Designing a nanobody against ribosomal-protein-alanine N-acetyltransferase

Target, bacterial ribosomal-protein-alanine N-acetyltransferase: MSEESWGEPTPGAFGQGLTVRRARPEDLDAIMAVETRAHHHPWQRESFAREFTLEWSRIWVVCADDEIAGFLAFWRVLDELHILDVAVHPDFQRRGIARALLQMLLALGQAHEVVAVLLEVRVSNAPALGLYKSLGFKRMGRRKRYYEDGEDAWVMCAELG

Starting nanobody, numbered sequentially: EVQLVESGGGLVQPGRSLTLSCAASGFGIYRTVMGWYRQAPGKQRELVAAILGNETNYADSVKGRFTISRDNAKNSIYLQMNSLRPEDTALYYCARIGPHPGDPRDGYWGQGTQVTVSS

This is the structural model for those sequences.
């Protein structure tokens, strides 16, 4: 299996009218629109632009026709996957998009003999914590003052196996 | 505690080479994004090279001239700088790039090591 094909989302529907594909640099403005609407502390545009240049980075987008409804950004770190960011546009929330993206990533990991999927999440983000726990992520550590406003992060891990 | 200690800077003539070293403590470098940044007087700090596992990335201005590498046993990264130019003159920082890849504001920095390329 070639490196160019690694990290492609499995084709499938999230429901009527929703598709998933690997992001392209041309998606950058739309990704930023989702990011700024979904998060209080959005990444900078330059940070996303840089991800397209990194061989270890992948971004998946969920499209509703011509509109990007959500995305998942992650790294491949040897035999691990590291979730960097997941966001769903407010108009598309509560349709299971984030859950479906995460389930697809876990399935990708199992198909490629990944041993763990890791993430950081704000200790205050109870909805995200609940979602990750329901998918088999467990807290494995805490990073003090991890975010720029001084909030701690939980480090969570889903072991694959 | 996390510490990054750079060394190997100096004054060199154009066309010559230098090797920068960075020793990390308080964490293992193998599963982190490590990088070298530089800052020239009056300019913003810029990413020069990054390494994650066995994969590398370089700024266009240094491709083909600079090589980043890693020694896991010494928990260290290196920057081999060949064909140095006056515009490479800068304070060079070793960094653990934070949880936002490519955004050094959330990472850890060393004190820096000065490289001066002067004819």
């Amino acid at each position: 299996m070639s490196e160019e094909s690694w990290g492609e989302p499995t084709p499938g529907a999230f429901g009527q009218g929703l598709t998933v594909r690997r992001a392209r640099p041309e998606d950058l403005d739309a990704i930023m629109a989702v990011e700024t609407r979904a998060h209080h502390h959005p990444w900078q545009r330059e940070s996303f632009a840089r991800e397209f240049t990194l061989e270890w980075s992948r971004i998946w987008v969920v499209c509703a026709d011509d509109e990007i409804a959500g995305f998942l950004a992650f790294w491949r770190v040897l035999d691990e996957l590291h979730i960097l960011d997941v966001a769903v546009h407010p108009d598309f929330q509560r349709r299971g998009i984030a859950r479906a993206l995460l389930q697809m990533l876990l399935a990708l990991g199992q198909a490629h003999e990944v041993v763990a999927v890791l993430l950081e999440v704000r200790v205050s983000n109870a909805p995200a914590l609940g979602l990750y726990k329901s998918l088999g992520f467990k807290r494995m550590g805490r990073r003090k003052r991890y975010y720029e406003d001084g909030e701690d992060a939980w480090v969570m891990c889903a072991e694959l196996g | 505690e996390v510490q990054l200690v750079e060394s190997g800077g100096g004054l060199v003539q154009p066309g010559r080479s230098l090797t920068l070293s960075c020793a990390a403590s308080g964490f293992g470098i193998y599963r982190t994004v490590m990088g070298w940044y530089r800052q020239a007087p009056g300019k913003q700090r810029e990413l020069v090279a990054a390494i994650l596992g066995n994969e590398t990335n370089y700024a266009d201005s240094v491709k083909g001239r600079f090589t980043i590498s890693r020694d896991n046993a010494k928990n260290s990264i290196y920057l081999q700088m060949n064909s140095l130019r006056p515009e490479d003159t800068a304070l060079y920082y070793c960094a653990r790039i934070g949880p936002h890849p490519g955004d050094p504001r959330d990472g850890y920095w060393g004190q820096g090591t000065q490289v001066t390329v002067s004819s």

All structures and binding effects described here are computed predictions, not measurements.

1. The first step applies L52M/H100F to the starting binder, our initial baseline. L52 in CDR2 rests against target W56 and V77, while H100 in CDR3 touches and hydrogen-bonds to target W43. The pair is predicted to be tolerated, with no real change, so the baseline stays. M52 keeps the same neighbors, and F100 gives up the hydrogen bond but contacts target W43, L84, E120 and Y146. The broader contact may simply offset the lost bond.

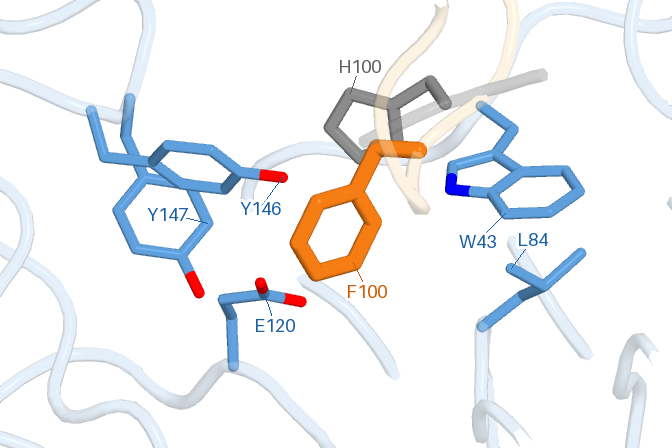
H100F beside target W43, L84, E120 and Y146, with the old side chain gray, the new one orange and target residues blue. In every panel, a dashed line is a polar contact in that particular model; the text counts only contacts that most of the models share.

2. Y30S/G53N alters two binder residues next to target L78: Y30 in CDR1 leans on it, and G53 in CDR2 just grazes it. The step is predicted to be damaging and is dropped. The variant cannot be placed reliably on the target, so its contacts are unknown. Serine may be too small to cover the leucine, or asparagine may crowd a spot suited to glycine.

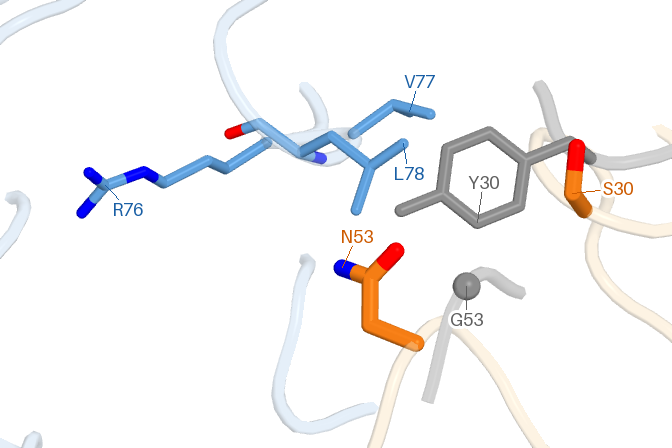
Y30S and G53N near target R76, V77 and L78.

3. Next comes R31M/E55D. Binder R31 in CDR1 forms salt bridges with target D79 and E80. Binder E55 in CDR2 lies against target W56 and hydrogen-bonds to its backbone, close to the like charge of target E3. These swaps are predicted to be damaging, and neither is kept. No dependable pose emerges, but methionine cannot pair with the acidic residues, which is a plausible cost. The shorter aspartate could also contribute.

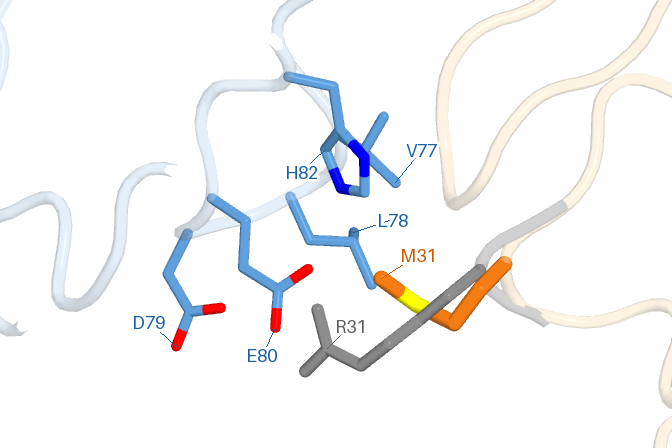
R31M with target V77, L78, D79 and E80.

4. R31G/P101E replaces the arginine that bridges to target D79 and E80, along with a CDR3 proline resting on target W75. The prediction is strongly damaging, and the baseline stands. With no trustworthy pose, we can only reason from chemistry: the binder loses a positive charge facing an acidic patch and gains a negative one where a nonpolar ring met tryptophan.

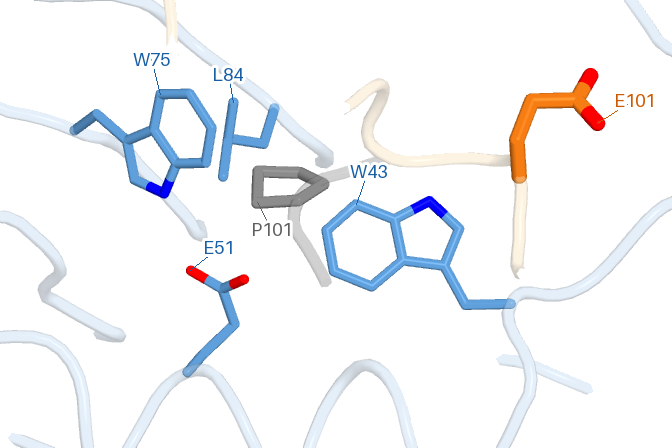
P101E, with the variant laid onto the earlier pose, near target W43, E51, W75 and L84.

5. In Y30L/N57Q, the binder's tyrosine starts out against target L78, while its CDR2 asparagine touches target L54 and hydrogen-bonds to the backbone of T53. The combination is predicted to be damaging and is set aside. Its placement is uncertain, so contacts offer no explanation. Leucine may be a poor substitute for the flat ring, or glutamine's extra length may misplace the hydrogen bond.

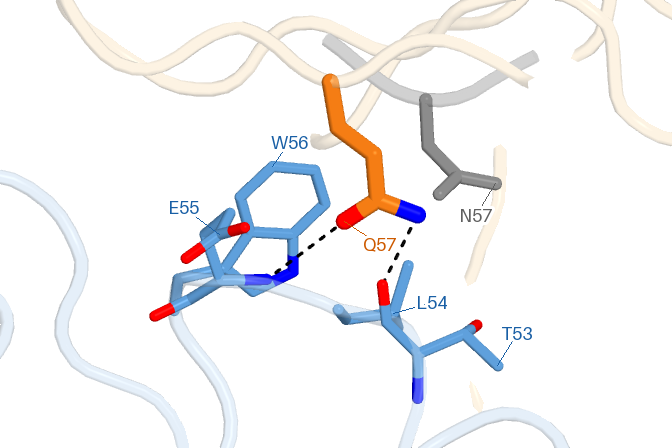
N57Q alongside target T53, L54, E55 and W56.

6. L52F/R105Q changes the leucine lying against target W56 and V77 and a CDR3 arginine with no consistent partner. This step is predicted to be strongly damaging, leaving the baseline as it is. No convincing complex is found. Since flexible methionine is accepted at binder position 52, the rigid phenyl ring may be the wrong shape, although the lost charge at 105 could matter too.

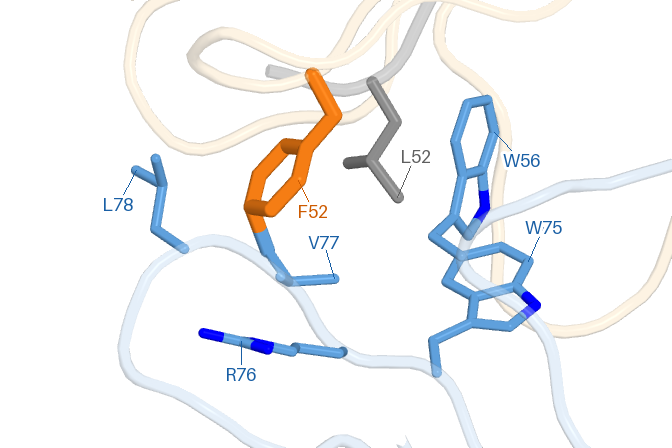
L52F among target W56, W75, V77 and L78.

7. V33A/D106Y involves a CDR1 valine that touches target W75 and a CDR3 aspartate without a lasting contact. The pair is predicted to be advantageous and becomes the baseline. A33 still touches W75, and Y106 now lies against target R50. The backbones of binder G98 and P99 also hydrogen-bond to R50, and P99 gains contact with target W43. Tyrosine may help organize CDR3 around the arginine, or alanine may let the binder settle closer; the two effects cannot be separated here.

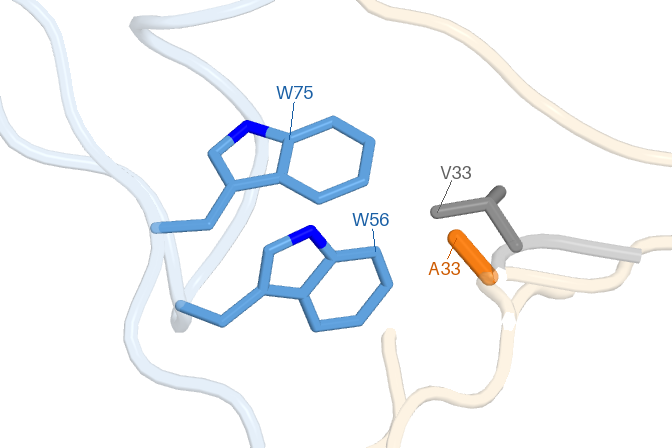
V33A next to target W56 and W75.

8. R31I/A33V restores valine where binder A33 meets target W75. It also replaces R31, which contacts target V77 and L78 and bridges to D79 and E80. The result is predicted to be strongly damaging, so R31 and A33 remain. The variant has no reliable pose. Losing the salt bridges is a likely cause, perhaps compounded by the added bulk at 33.

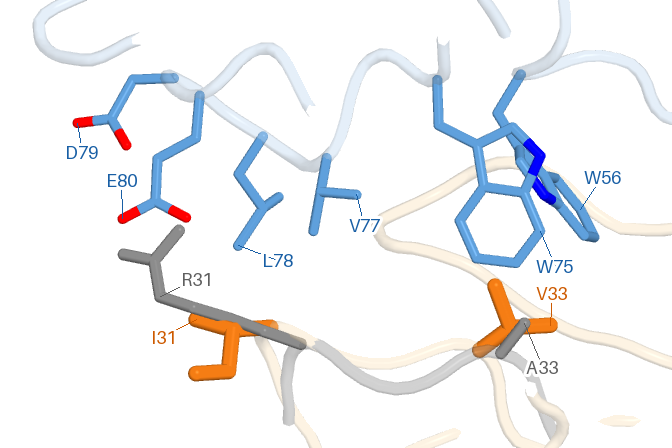
R31I and A33V with target W56, W75, D79 and E80.

9. Both swaps in P99M/G107D fall in CDR3. P99 touches target W43, W75 and L84 and hydrogen-bonds through its backbone to R50, while G107 has no regular partner. This step is predicted to be strongly advantageous, and both swaps enter the baseline. M99 fits against target W75, H82 and L84, and D107 forms a salt bridge with target R50. The loop's other contacts shift: binder P101 takes over from H100 at target W43, and binder D103 reaches target Y146. Methionine probably fills a largely nonpolar recess while aspartate secures the arginine, and either could supply much of the gain.

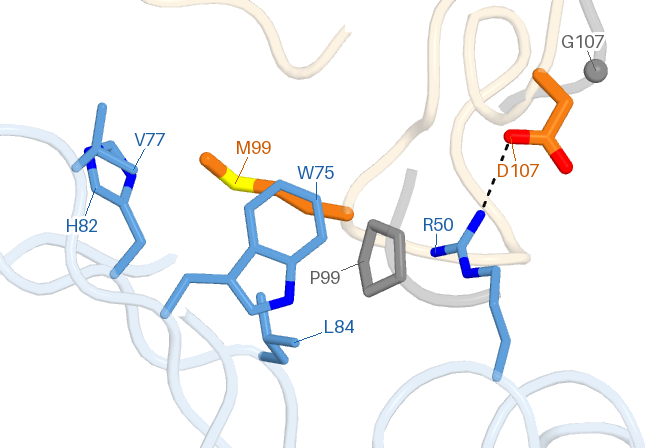
P99M and G107D, with the old binder laid onto the new pose, near target R50, W75, H82 and L84.

10. M99P/H100N returns proline to where binder M99 meets target W75, H82 and L84, and replaces H100, now resting on target Y146. The swaps are predicted to be damaging and are discarded. P99 only brushes L84 and Y146, and N100 makes scant contact with target W43 and Y146. Framework Y37 of the binder gains a hydrogen bond to target R50, which apparently cannot make up for the looser CDR3 fit.

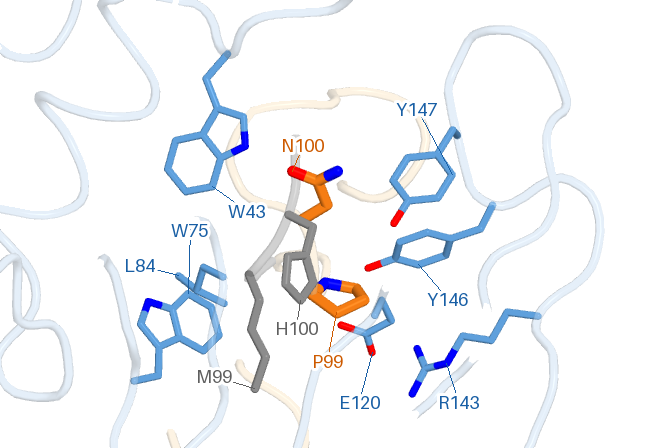
M99P and H100N among target W43, W75, L84 and Y146.

11. E55Q/M99P neutralizes binder E55, which sits on target W56 near E3, and again takes methionine away from target W75, H82 and L84. A damaging effect is predicted, and the baseline holds. Q55 stays on W56, but P99 hardly reaches W75 and L84, and binder Y106 leaves target R50 for Y146. Proline is common to this step and the previous one, which points to the loss of methionine's packing as the cause.

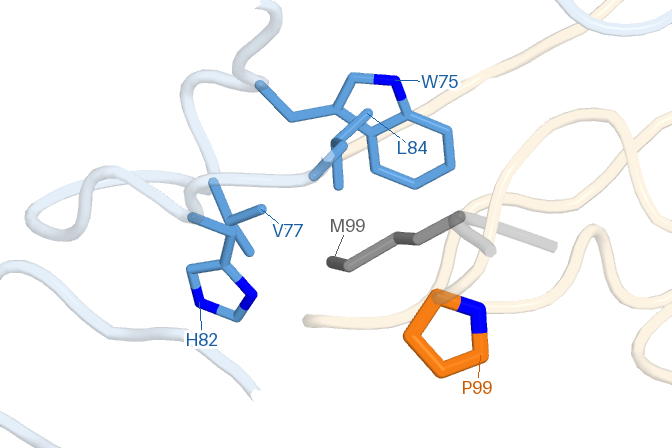
M99P facing target W75, V77, H82 and L84.

12. E55L/H100N changes the binder glutamate on target W56 and the histidine on target Y146. The pair is predicted to be tolerated, about level with the baseline, and is not adopted. L55 touches W56 and the target's own E55, while N100 keeps the Y146 contact. Removing the like charge near target E3 seems to buy little. That N100 is accepted here further implicates proline in step 10.

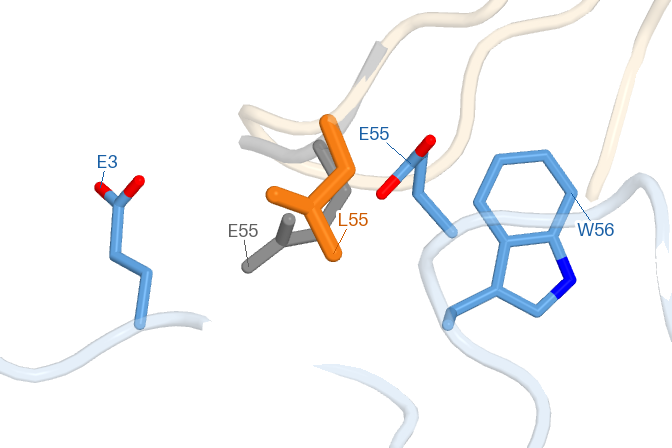
Binder E55L near target E3, E55 and W56.

13. R31I/E55M replaces two charged binder residues: R31, which touches target L78 and bridges to D79 and E80, and E55, which lies on target W56. This is predicted to be strongly damaging, and neither swap goes forward. I31 still touches L78 and M55 still touches W56, but the salt bridges are gone, and binder Y106 loses its hold on target R50. Because a nonpolar residue at 55 is tolerated in step 12, the missing arginine is the likelier cause.

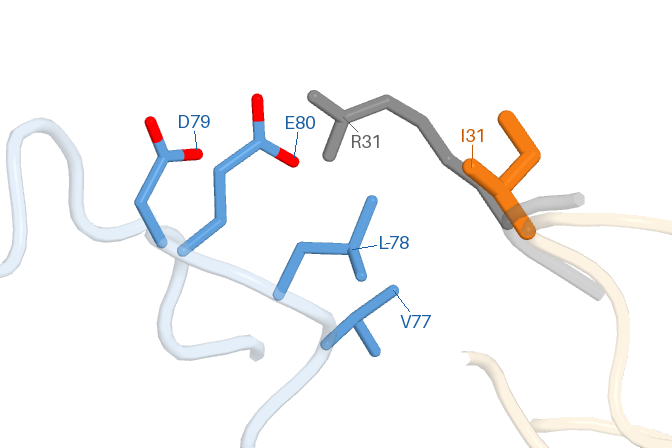
R31I beside target V77, L78, D79 and E80.

14. N57T/D103S makes one swap in CDR2 and one in CDR3. N57 hydrogen-bonds to the backbone of target T53 and touches target E55, and D103 rests on target Y146. The step is predicted to be advantageous, giving a new baseline. T57 lies against target L54, and S103 stays on Y146. These small contact changes do not clearly explain the gain. Threonine's methyl group may suit the leucine, or a neutral serine may be more welcome beside the target loop carrying E148.

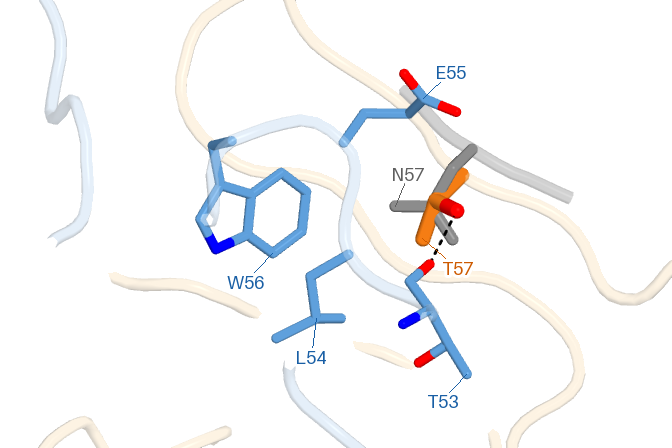
N57T alongside target T53, L54, E55 and W56.

15. Y30T/R31E alters neighboring CDR1 residues. Y30 leans on target L78, and R31 touches target V77 and L78 while pairing with D79 and E80. The swaps are predicted to be strongly damaging and are rejected. No pose can be assigned with confidence. Glutamate would probably be repelled by the acidic pair that arginine attracts, and threonine may cover less of L78.

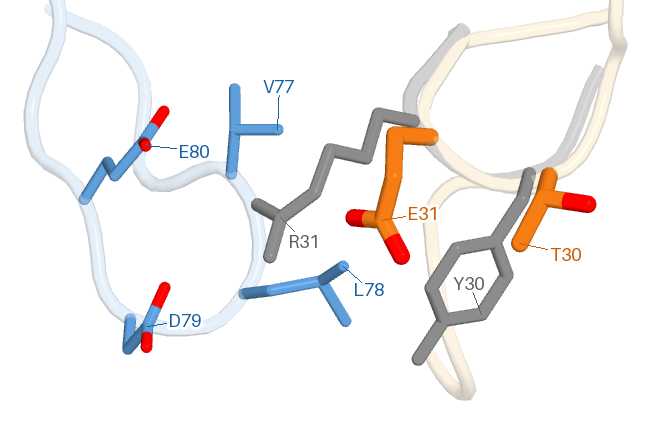
Y30T and R31E, with the variant laid onto the earlier pose, near target V77, L78, D79 and E80.

16. H100N/G102N puts two asparagines into CDR3. H100 now touches target L84 and Y146 and hydrogen-bonds to E120, and G102 shares a backbone-to-backbone hydrogen bond with target E148. An advantageous effect is predicted, and the pair joins the baseline. N100 retains only the Y146 contact, while N102 keeps the E148 bond and adds one to the backbone of target H41. Binder S103 gains a bond to the Y146 backbone and P104 shifts from Y146 to E148, though Y106 loses a bond to target S47. Since H100N brings no evident gain in earlier pairings, N102 is the likelier contributor, but it is not tested alone.

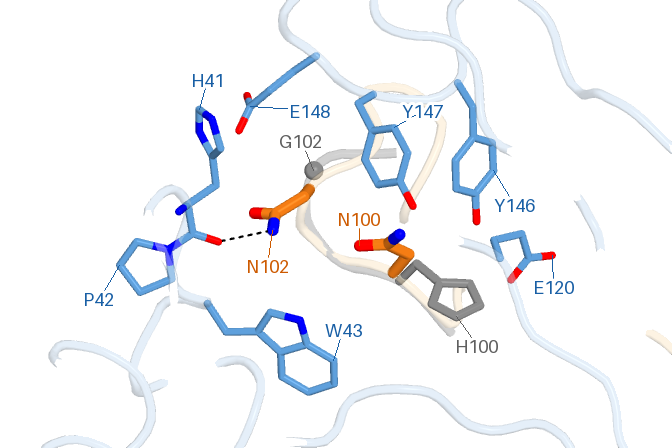
H100N and G102N among target H41, W43, E120, Y146 and E148.

17. M99P/S103A replaces the binder methionine against target W75, H82 and L84, and the serine that touches target Y146 and bonds to its backbone. The pair is predicted to be damaging, so the baseline is retained. P99 reaches only W75, and A103 touches Y146 without the hydrogen bond. Reduced packing at 99 fits the earlier returns to proline, and the missing hydroxyl may add to the cost.

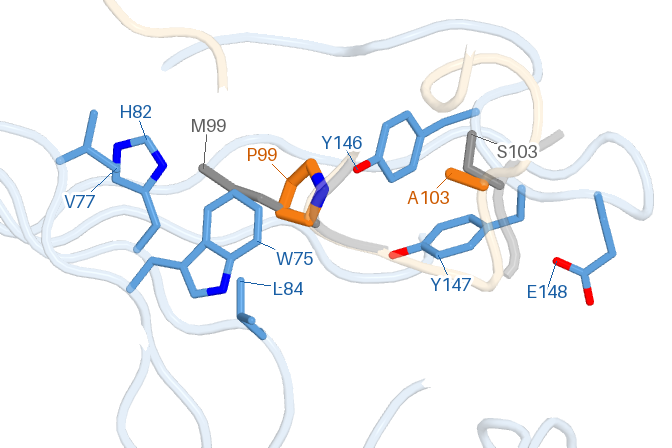
M99P and S103A with target W75, H82, L84 and Y146.

The best design overall comes from step 16. It carries V33A/N57T/P99M/H100N/G102N/D103S/D106Y/G107D, a set predicted to be strongly advantageous relative to the start, and its interface is modelled with confidence.

Final nanobody: EVQLVESGGGLVQPGRSLTLSCAASGFGIYRTAMGWYRQAPGKQRELVAAILGNETTYADSVKGRFTISRDNAKNSIYLQMNSLRPEDTALYYCARIGMNPNSPRYDYWGQGTQVTVSS

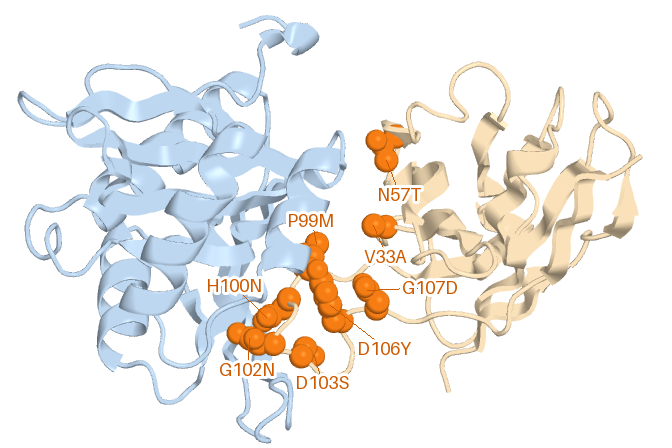
The whole final complex, with the target pale blue, the binder pale orange and side chains that differ from the start as orange spheres.

What does this target want from a binder? The predictions favor complementary charges at two sites. Arginine at binder position 31 pairs with target D79 and E80, and every variant lacking it is predicted to be damaging, although each also carries a second swap. Target R50 is met by aspartate at binder 107 and tyrosine at 106, with hydrogen bonds from binder Y37 and the G98 backbone.

On the nonpolar surface, the predictions favor a close match in size. Methionine at binder 99 reaches target W75, H82 and L84. A small alanine at 33 and leucine at 52 meet target W56 and W75, tyrosine at 30 covers target L78, and threonine at 57 lies along target T53 to W56. In the middle of CDR3, neutral polar side chains are favored, with N102 and S103 hydrogen-bonding to the target backbone. Binder positions 55 and 100 appear more permissive.

Above all, the predictions argue against a neutral or acidic residue at binder 31 and against proline at 99. Less certainly, because the swaps come in pairs, they disfavor giving up the ring at 30 or introducing one at 52.